Designing a minibinder against a RelE/ParE family toxin

The target is a type II toxin-antitoxin system toxin of the RelE/ParE family, from Myxococcota. Its sequence, which may be one domain of the protein, is: MIVRFAPEARDAIREKRAWWENNRDKASSLFRDELREVVIKLRRAPREGQRYAVETGELVWRLLMPKTRTHVYYRIDAAGDVDVVTVWNAQGGTAPDFSP

The site spans the target's first strand, two helices and a patch around Asp81. It mixes arginines with nonpolar residues such as Ile2, Phe5, Leu35 and Val39.

The binder has 93 residues, meets the site with its third and fourth helices, and starts as: DEELLRALLEAAKDPEELKEIVEEFLEENGASEDAREMAELLIEMVRRGRLRTLSQAKEAKENFLLMAEIAGEEDFAEALFEHVAERARERAR

All structures and binding outcomes here come from a structure prediction model, not from experiments. Each step mutates the baseline, the best design so far, and the mutations are kept only if they improve on it. Mutated residues are always the binder's, and the residues they touch are the target's.

What happens with aspartate in place of Glu62 and threonine in place of Ile70? Glu62 rests against Arg10, and Ile70 against Phe5, Leu35 and Arg36. The design underperforms in silico. Asp62 gains a salt bridge to Arg10, but Thr70 loses Phe5, and the binder's Arg50 nears the target's like-charged Arg4. A polar side chain probably suits the greasy patch at position 70 poorly.

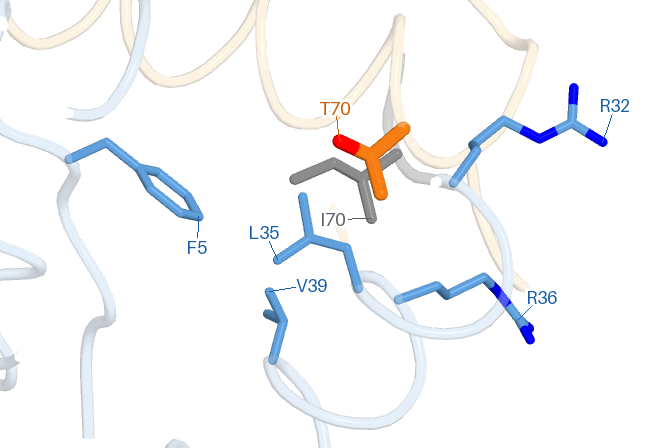
Threonine in place of Ile70 near the target's Phe5, Leu35 and Arg36, with the old side chain gray, the new one orange and target residues blue. Each close-up shows one of several predicted models, with close polar atoms joined by dashes; the discussion ignores those that don't recur across predictions.

How about isoleucine in place of Met45 and leucine in place of Glu62? Met45 grazes Ile2, and Glu62 lies against Arg10. The score is essentially unchanged, so the baseline stays. Ile45 sits against Ile2 and Leu62 keeps Arg10, suggesting that position 62 needs no charge.

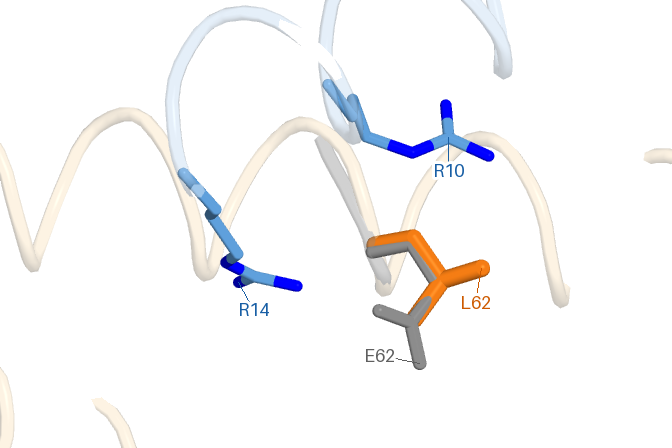
Leucine in place of Glu62, with the target's Arg10 and Arg14.

What follows from asparagine in place of Asp34 and methionine in place of Glu59? The original residues form salt bridges with Arg36 and Arg10, respectively. Binding is predicted to be weaker. Neither replacement holds a steady contact, so the lost charge pairing is the likely cause.

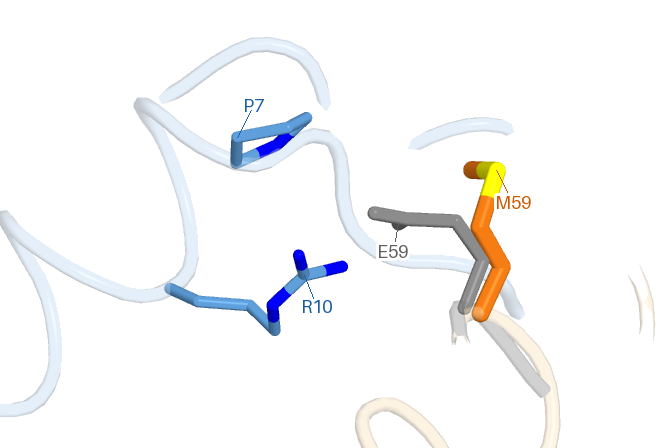
Methionine in place of Glu59, with the target's Pro7 and Arg10.

What about serine in place of Glu44 and aspartate in place of Glu69? Glu44 leans on Ile2, while Glu69 bridges to both Arg14 and Arg17. This variant is inferior by the score. Ser44 keeps Ile2, but Asp69 reaches only Arg17, and the binder's Leu66 slips off Arg14. Aspartate may be too short to serve both arginines.

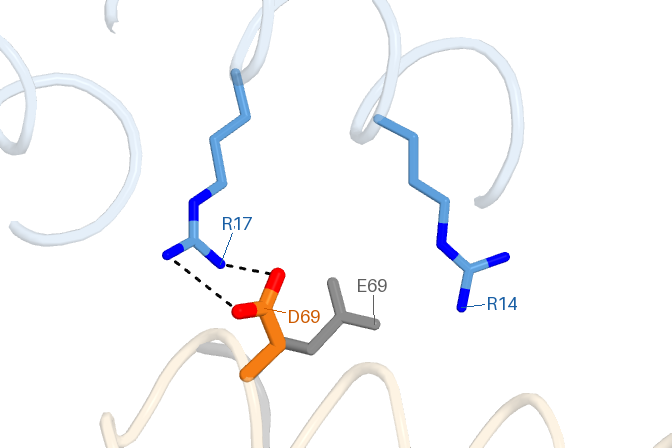
Aspartate in place of Glu69, with the target's Arg14 and Arg17.

How does the binder fare with tyrosine in place of Asp34 and leucine in place of Glu69? Asp34 pairs with Arg36, and Glu69 with Arg14 and Arg17. It underperforms badly in silico. The new residues still lie against those arginines but cannot offset their charge, which salt bridges gained elsewhere apparently fail to make up for.

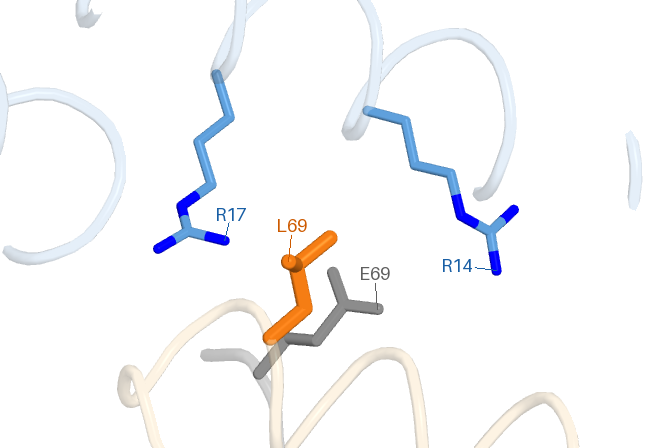
Leucine in place of Glu69, with the target's Arg14 and Arg17.

What comes of alanine in place of Glu44, phenylalanine in place of Met45 and serine in place of Asn63? Glu44 contacts Ile2, which Met45 only brushes; Asn63 lies against Arg4 and Phe5 and hydrogen-bonds to the Phe5 backbone. The design is predicted to bind more tightly and becomes the baseline. Phe45 takes over on Ile2, Ser63 keeps the hydrogen bond, and the binder's Arg48 gains Met1 and the Ala79 backbone. A closer fit around the start of the strand may explain the gain, though no single mutation can be credited.

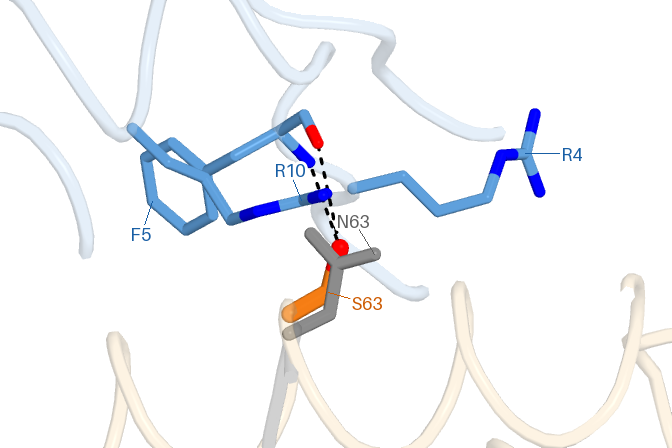
Serine in place of Asn63, with the target's Arg4, Phe5 and Arg10.

What do leucine in place of Glu59 and tyrosine in place of Glu69 do? The two glutamates bridge to Arg10, Arg14 and Arg17 between them. Predicted binding is much weaker. Leu59 hardly reaches Arg10, and Tyr69 lies against Arg17 and Arg32. Although the binder's Glu62 now pairs with Arg10, this positive surface probably misses the two acids.

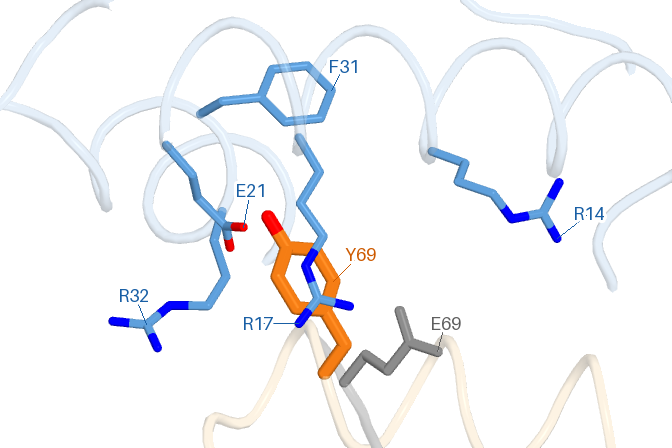
Tyrosine in place of Glu69, with the target's Arg14, Arg17 and Arg32.

What if the binder has alanine in place of Asp34 and lysine in place of Glu59? In this baseline Asp34 has no lasting contact, while Glu59 pairs with Arg10. The result is far inferior by the score. Ala34 also lacks a partner, and Lys59 finds Asp83 but crowds the positive Arg4. The charge reversal is the likelier culprit.

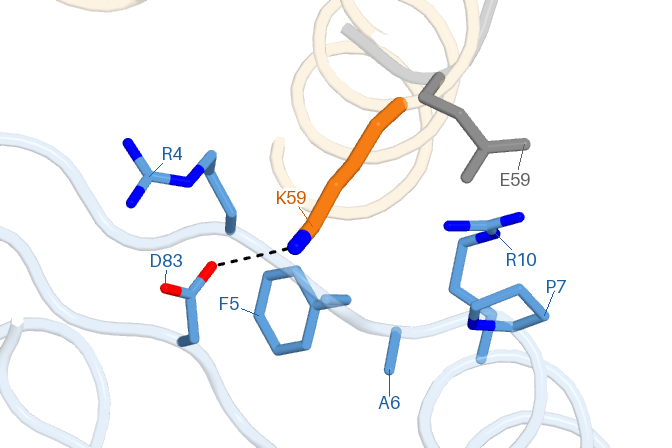
Lysine in place of Glu59, with the target's Arg4, Arg10 and Asp83.

How do methionine in place of Leu66 and serine in place of Ile70 work out? Leu66 nestles among Phe5, Arg10 and Ile13, and Ile70 covers Leu35 and Arg36. The pair underperforms by a wide margin in silico. Met66 keeps its neighbors and adds Arg14, while Ser70 retains only Leu35. Lost nonpolar bulk at position 70 is a plausible cause, though methionine may contribute.

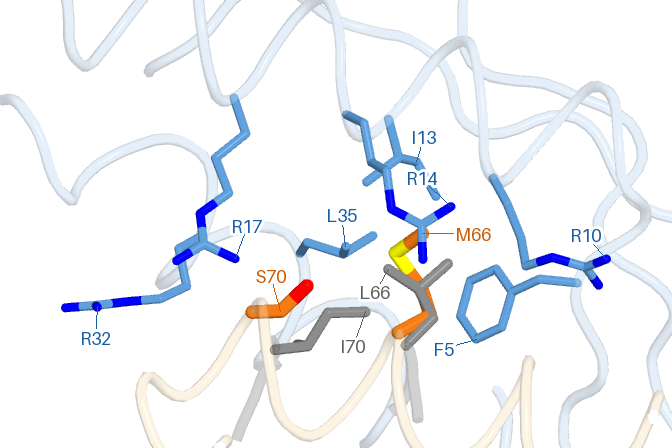
Methionine in place of Leu66 and serine in place of Ile70, with the target's Phe5, Arg10, Ile13 and Leu35.

What results from leucine in place of Arg48, serine in place of Glu69 and glycine in place of Ala71? Arg48 touches Met1 and Ile2, hydrogen-bonds to the Ala79 backbone and pairs with Asp81. Glu69 holds Arg14 and Arg17, and Ala71 skims Arg36. The design is predicted to bind far more weakly. Leu48 keeps only Ile2, Ser69 only a hydrogen bond to Arg17, and Gly71 still skims Arg36. Charge pairs vanish at both ends of the site, and glycine may also loosen the helix.

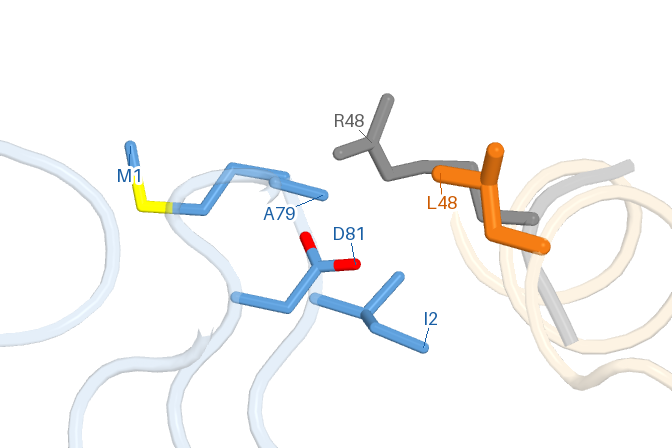
Leucine in place of Arg48, with the target's Met1, Ile2, Ala79 and Asp81.

What about isoleucine in place of Met67 and tyrosine in place of Ala71? Met67 lies on Phe5 and Val39, while Ala71 scarcely meets Arg36. The variant outperforms the baseline in silico, and both mutations carry forward. Ile67 keeps only Phe5, and Tyr71 settles against Arg36. The ring may add useful contact surface, but the two effects cannot be separated.

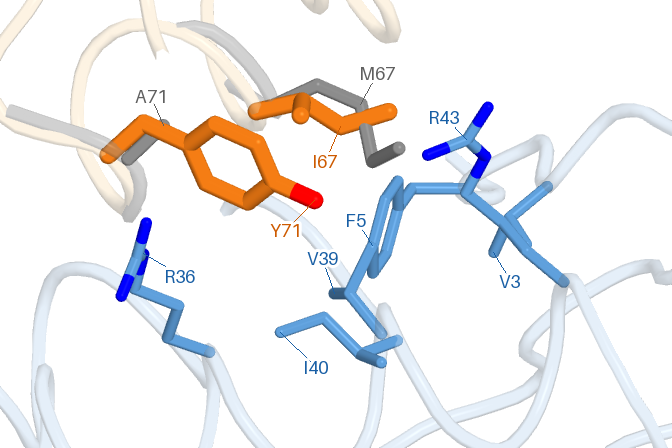
Isoleucine in place of Met67 and tyrosine in place of Ala71, with the target's Phe5, Arg36 and Val39.

What happens with phenylalanine in place of Leu41 and valine in place of Gly49? Leu41 rests on Arg43, and Gly49 grazes Ile2. The design is markedly inferior by the score. Phe41 adds Val3 and Val39, and Val49 brushes Ile2 and Arg4, but the binder's Glu37 loses its bridge to Arg43 and its Ser63 leaves Arg4. The extra bulk may push neighbors out of position.

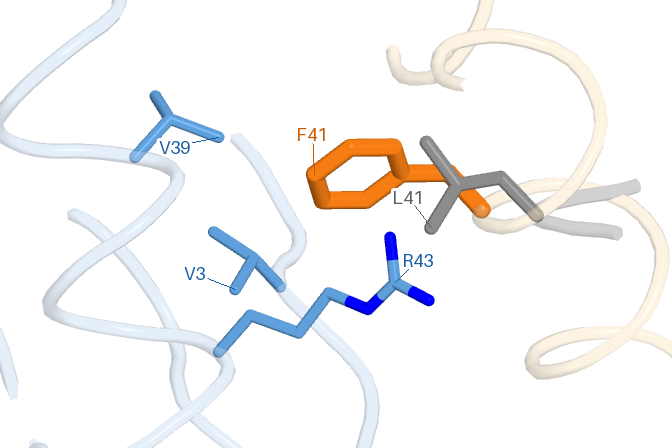
Phenylalanine in place of Leu41, with the target's Val3, Val39 and Arg43.

How about isoleucine in place of Leu41 and glutamine in place of Arg93? Leu41 contacts Arg43, while Arg93, at the binder's tail, has no steady partner. Predicted binding is tighter, making this the new baseline. Ile41 stays on Arg43, Gln93 remains free, and the binder's Tyr71 now reaches Val39. These small shifts do not clearly explain the gain.

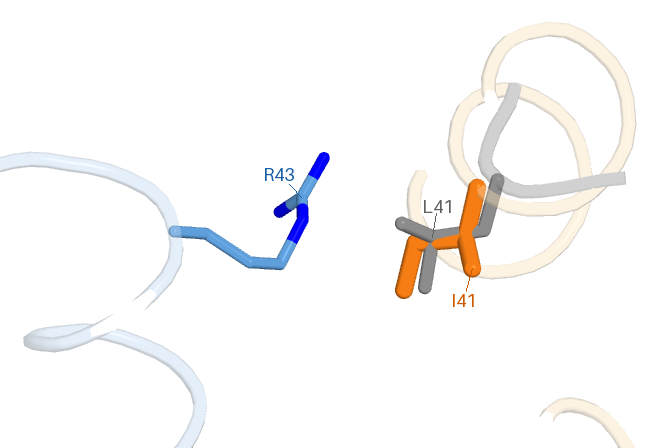
Isoleucine in place of Leu41, with the target's Arg43.

What does threonine do in place of each of Glu37, Ser63 and Leu66? Glu37 pairs with Arg43, Ser63 touches Arg4 and bonds to the Phe5 backbone, and Leu66 contacts Phe5, Arg10, Ile13 and Arg14. The design underperforms severely in silico. Thr63 preserves its contacts, but Thr37 gives up the salt bridge and Thr66 loses Ile13 and Arg14. Those two losses probably account for the drop.

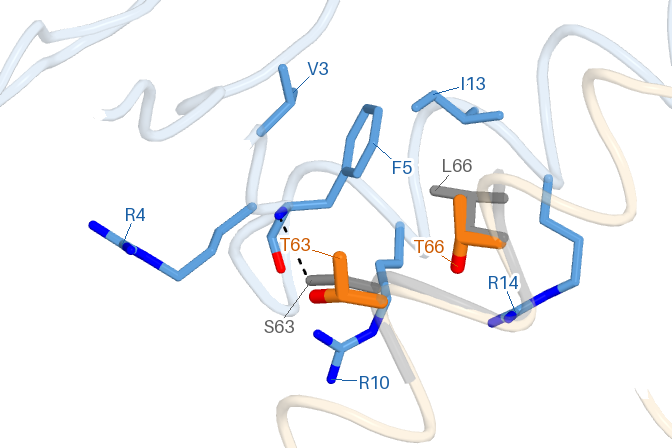
Threonine in place of Leu66 and Ser63, with the target's Arg4, Phe5, Arg10, Ile13 and Arg14.

What comes of serine in place of Asp34 and aspartate in place of Tyr71? Asp34 bridges to Arg36 in this baseline, and Tyr71 covers Arg36 and Val39. The design performs about equally in silico and is not kept. Ser34 has no stable contact, while Asp71 lies against Arg36. Either the old contacts are dispensable, or the new acid near Arg36 compensates for them.

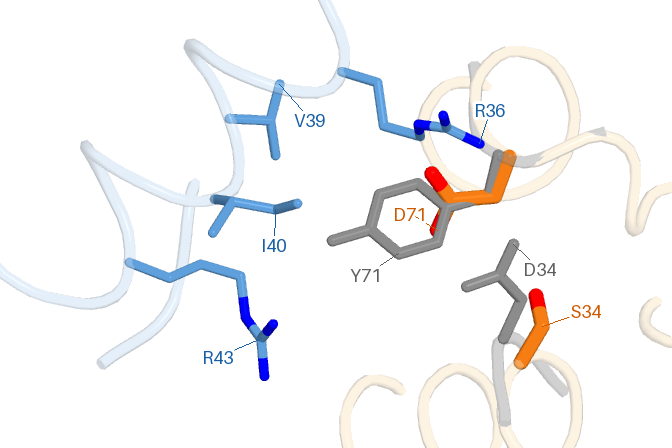
Aspartate in place of Tyr71 and serine in place of Asp34, with the target's Arg36 and Val39.

How does the binder fare with serine in place of Glu37 and glutamine in place of Glu69? Glu37 pairs with Arg43; Glu69 pairs with Arg14 and hydrogen-bonds to Arg17 through its backbone. It is predicted to bind more weakly. Both salt bridges disappear, leaving only the backbone bond. Since glutamine is about the size of glutamate, charge seems the issue at position 69, though Ser37 may share the blame.

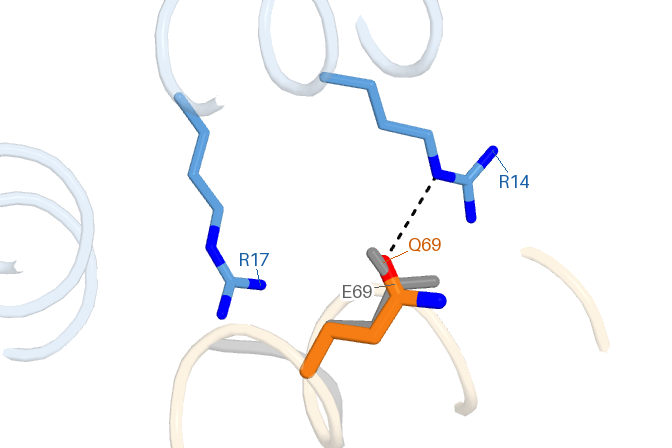
Glutamine in place of Glu69, with the target's Arg14 and Arg17.

What follows from arginine in place of Glu37, glutamate in place of Ile67 and alanine in place of Glu69? The original glutamates pair with Arg43 and Arg14, and Ile67 sits on Phe5. This combination is inferior by the score. Glu67 touches Phe5 and Val39 and takes over Arg43, and the binder's Glu62 picks up Arg14. However, Ala69 keeps only its backbone bond, and Arg37 touches Ile40 close to the like-charged Arg36. The relocated bridges apparently do not offset these costs.

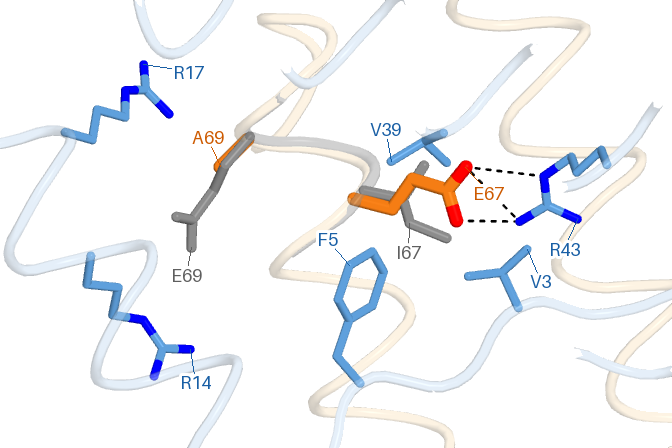
Glutamate in place of Ile67 and alanine in place of Glu69, with the target's Phe5, Arg14, Arg17 and Arg43.

What do methionine in place of Ala44 and valine in place of Ile70 do? Ala44 brushes Ile2, and Ile70 lies against Leu35 and Arg36. Predicted binding is about the same, and the baseline stands. Met44 only skims Met1 and Ile2, while Val70 keeps both partners. Unlike threonine or serine, valine is nonpolar, which may be why it is tolerated.

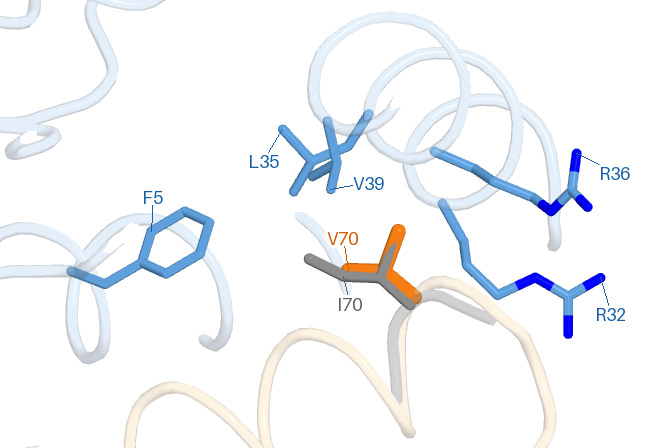
Valine in place of Ile70, with the target's Phe5, Leu35 and Arg36.

The best design overall carries Ile41, Ala44, Phe45, Ser63, Ile67, Tyr71 and Gln93. It far outperforms the starting design in silico, and its interface is predicted with confidence. Its sequence is: DEELLRALLEAAKDPEELKEIVEEFLEENGASEDAREMAEILIAFVRRGRLRTLSQAKEAKESFLLIAEIYGEEDFAEALFEHVAERARERAQ

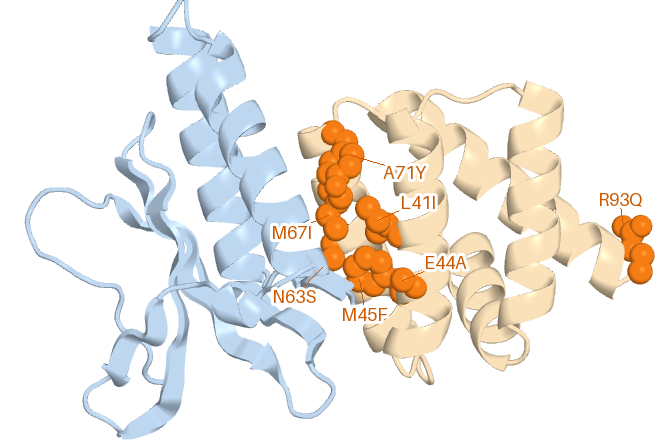
The final complex, with the target pale blue, the binder pale orange and side chains that differ from the start as orange spheres.

What does this target want from a binder? Since mutations always came in groups, individual roles remain inferences. The predictions favor glutamates at binder positions 37, 59 and 69, facing the target's Arg43, Arg10 and Arg14/Arg17, and Arg48 facing its Asp81. Between these they favor nonpolar side chains: Leu66 and Ile67 on the target's Phe5, isoleucine or valine at 70 on its Leu35, Phe45 on its Ile2, and Ile41 against its Arg43. Ser63 supplies a hydrogen bond to the target's backbone. Binder positions 34, 44, 62 and 71 appear more forgiving.

The predictions disfavor neutralizing the three glutamates, shortening Glu69, putting positive charge at 37 or 59, using small polar residues at 66 or 70, and adding bulk at 41 and 49 together.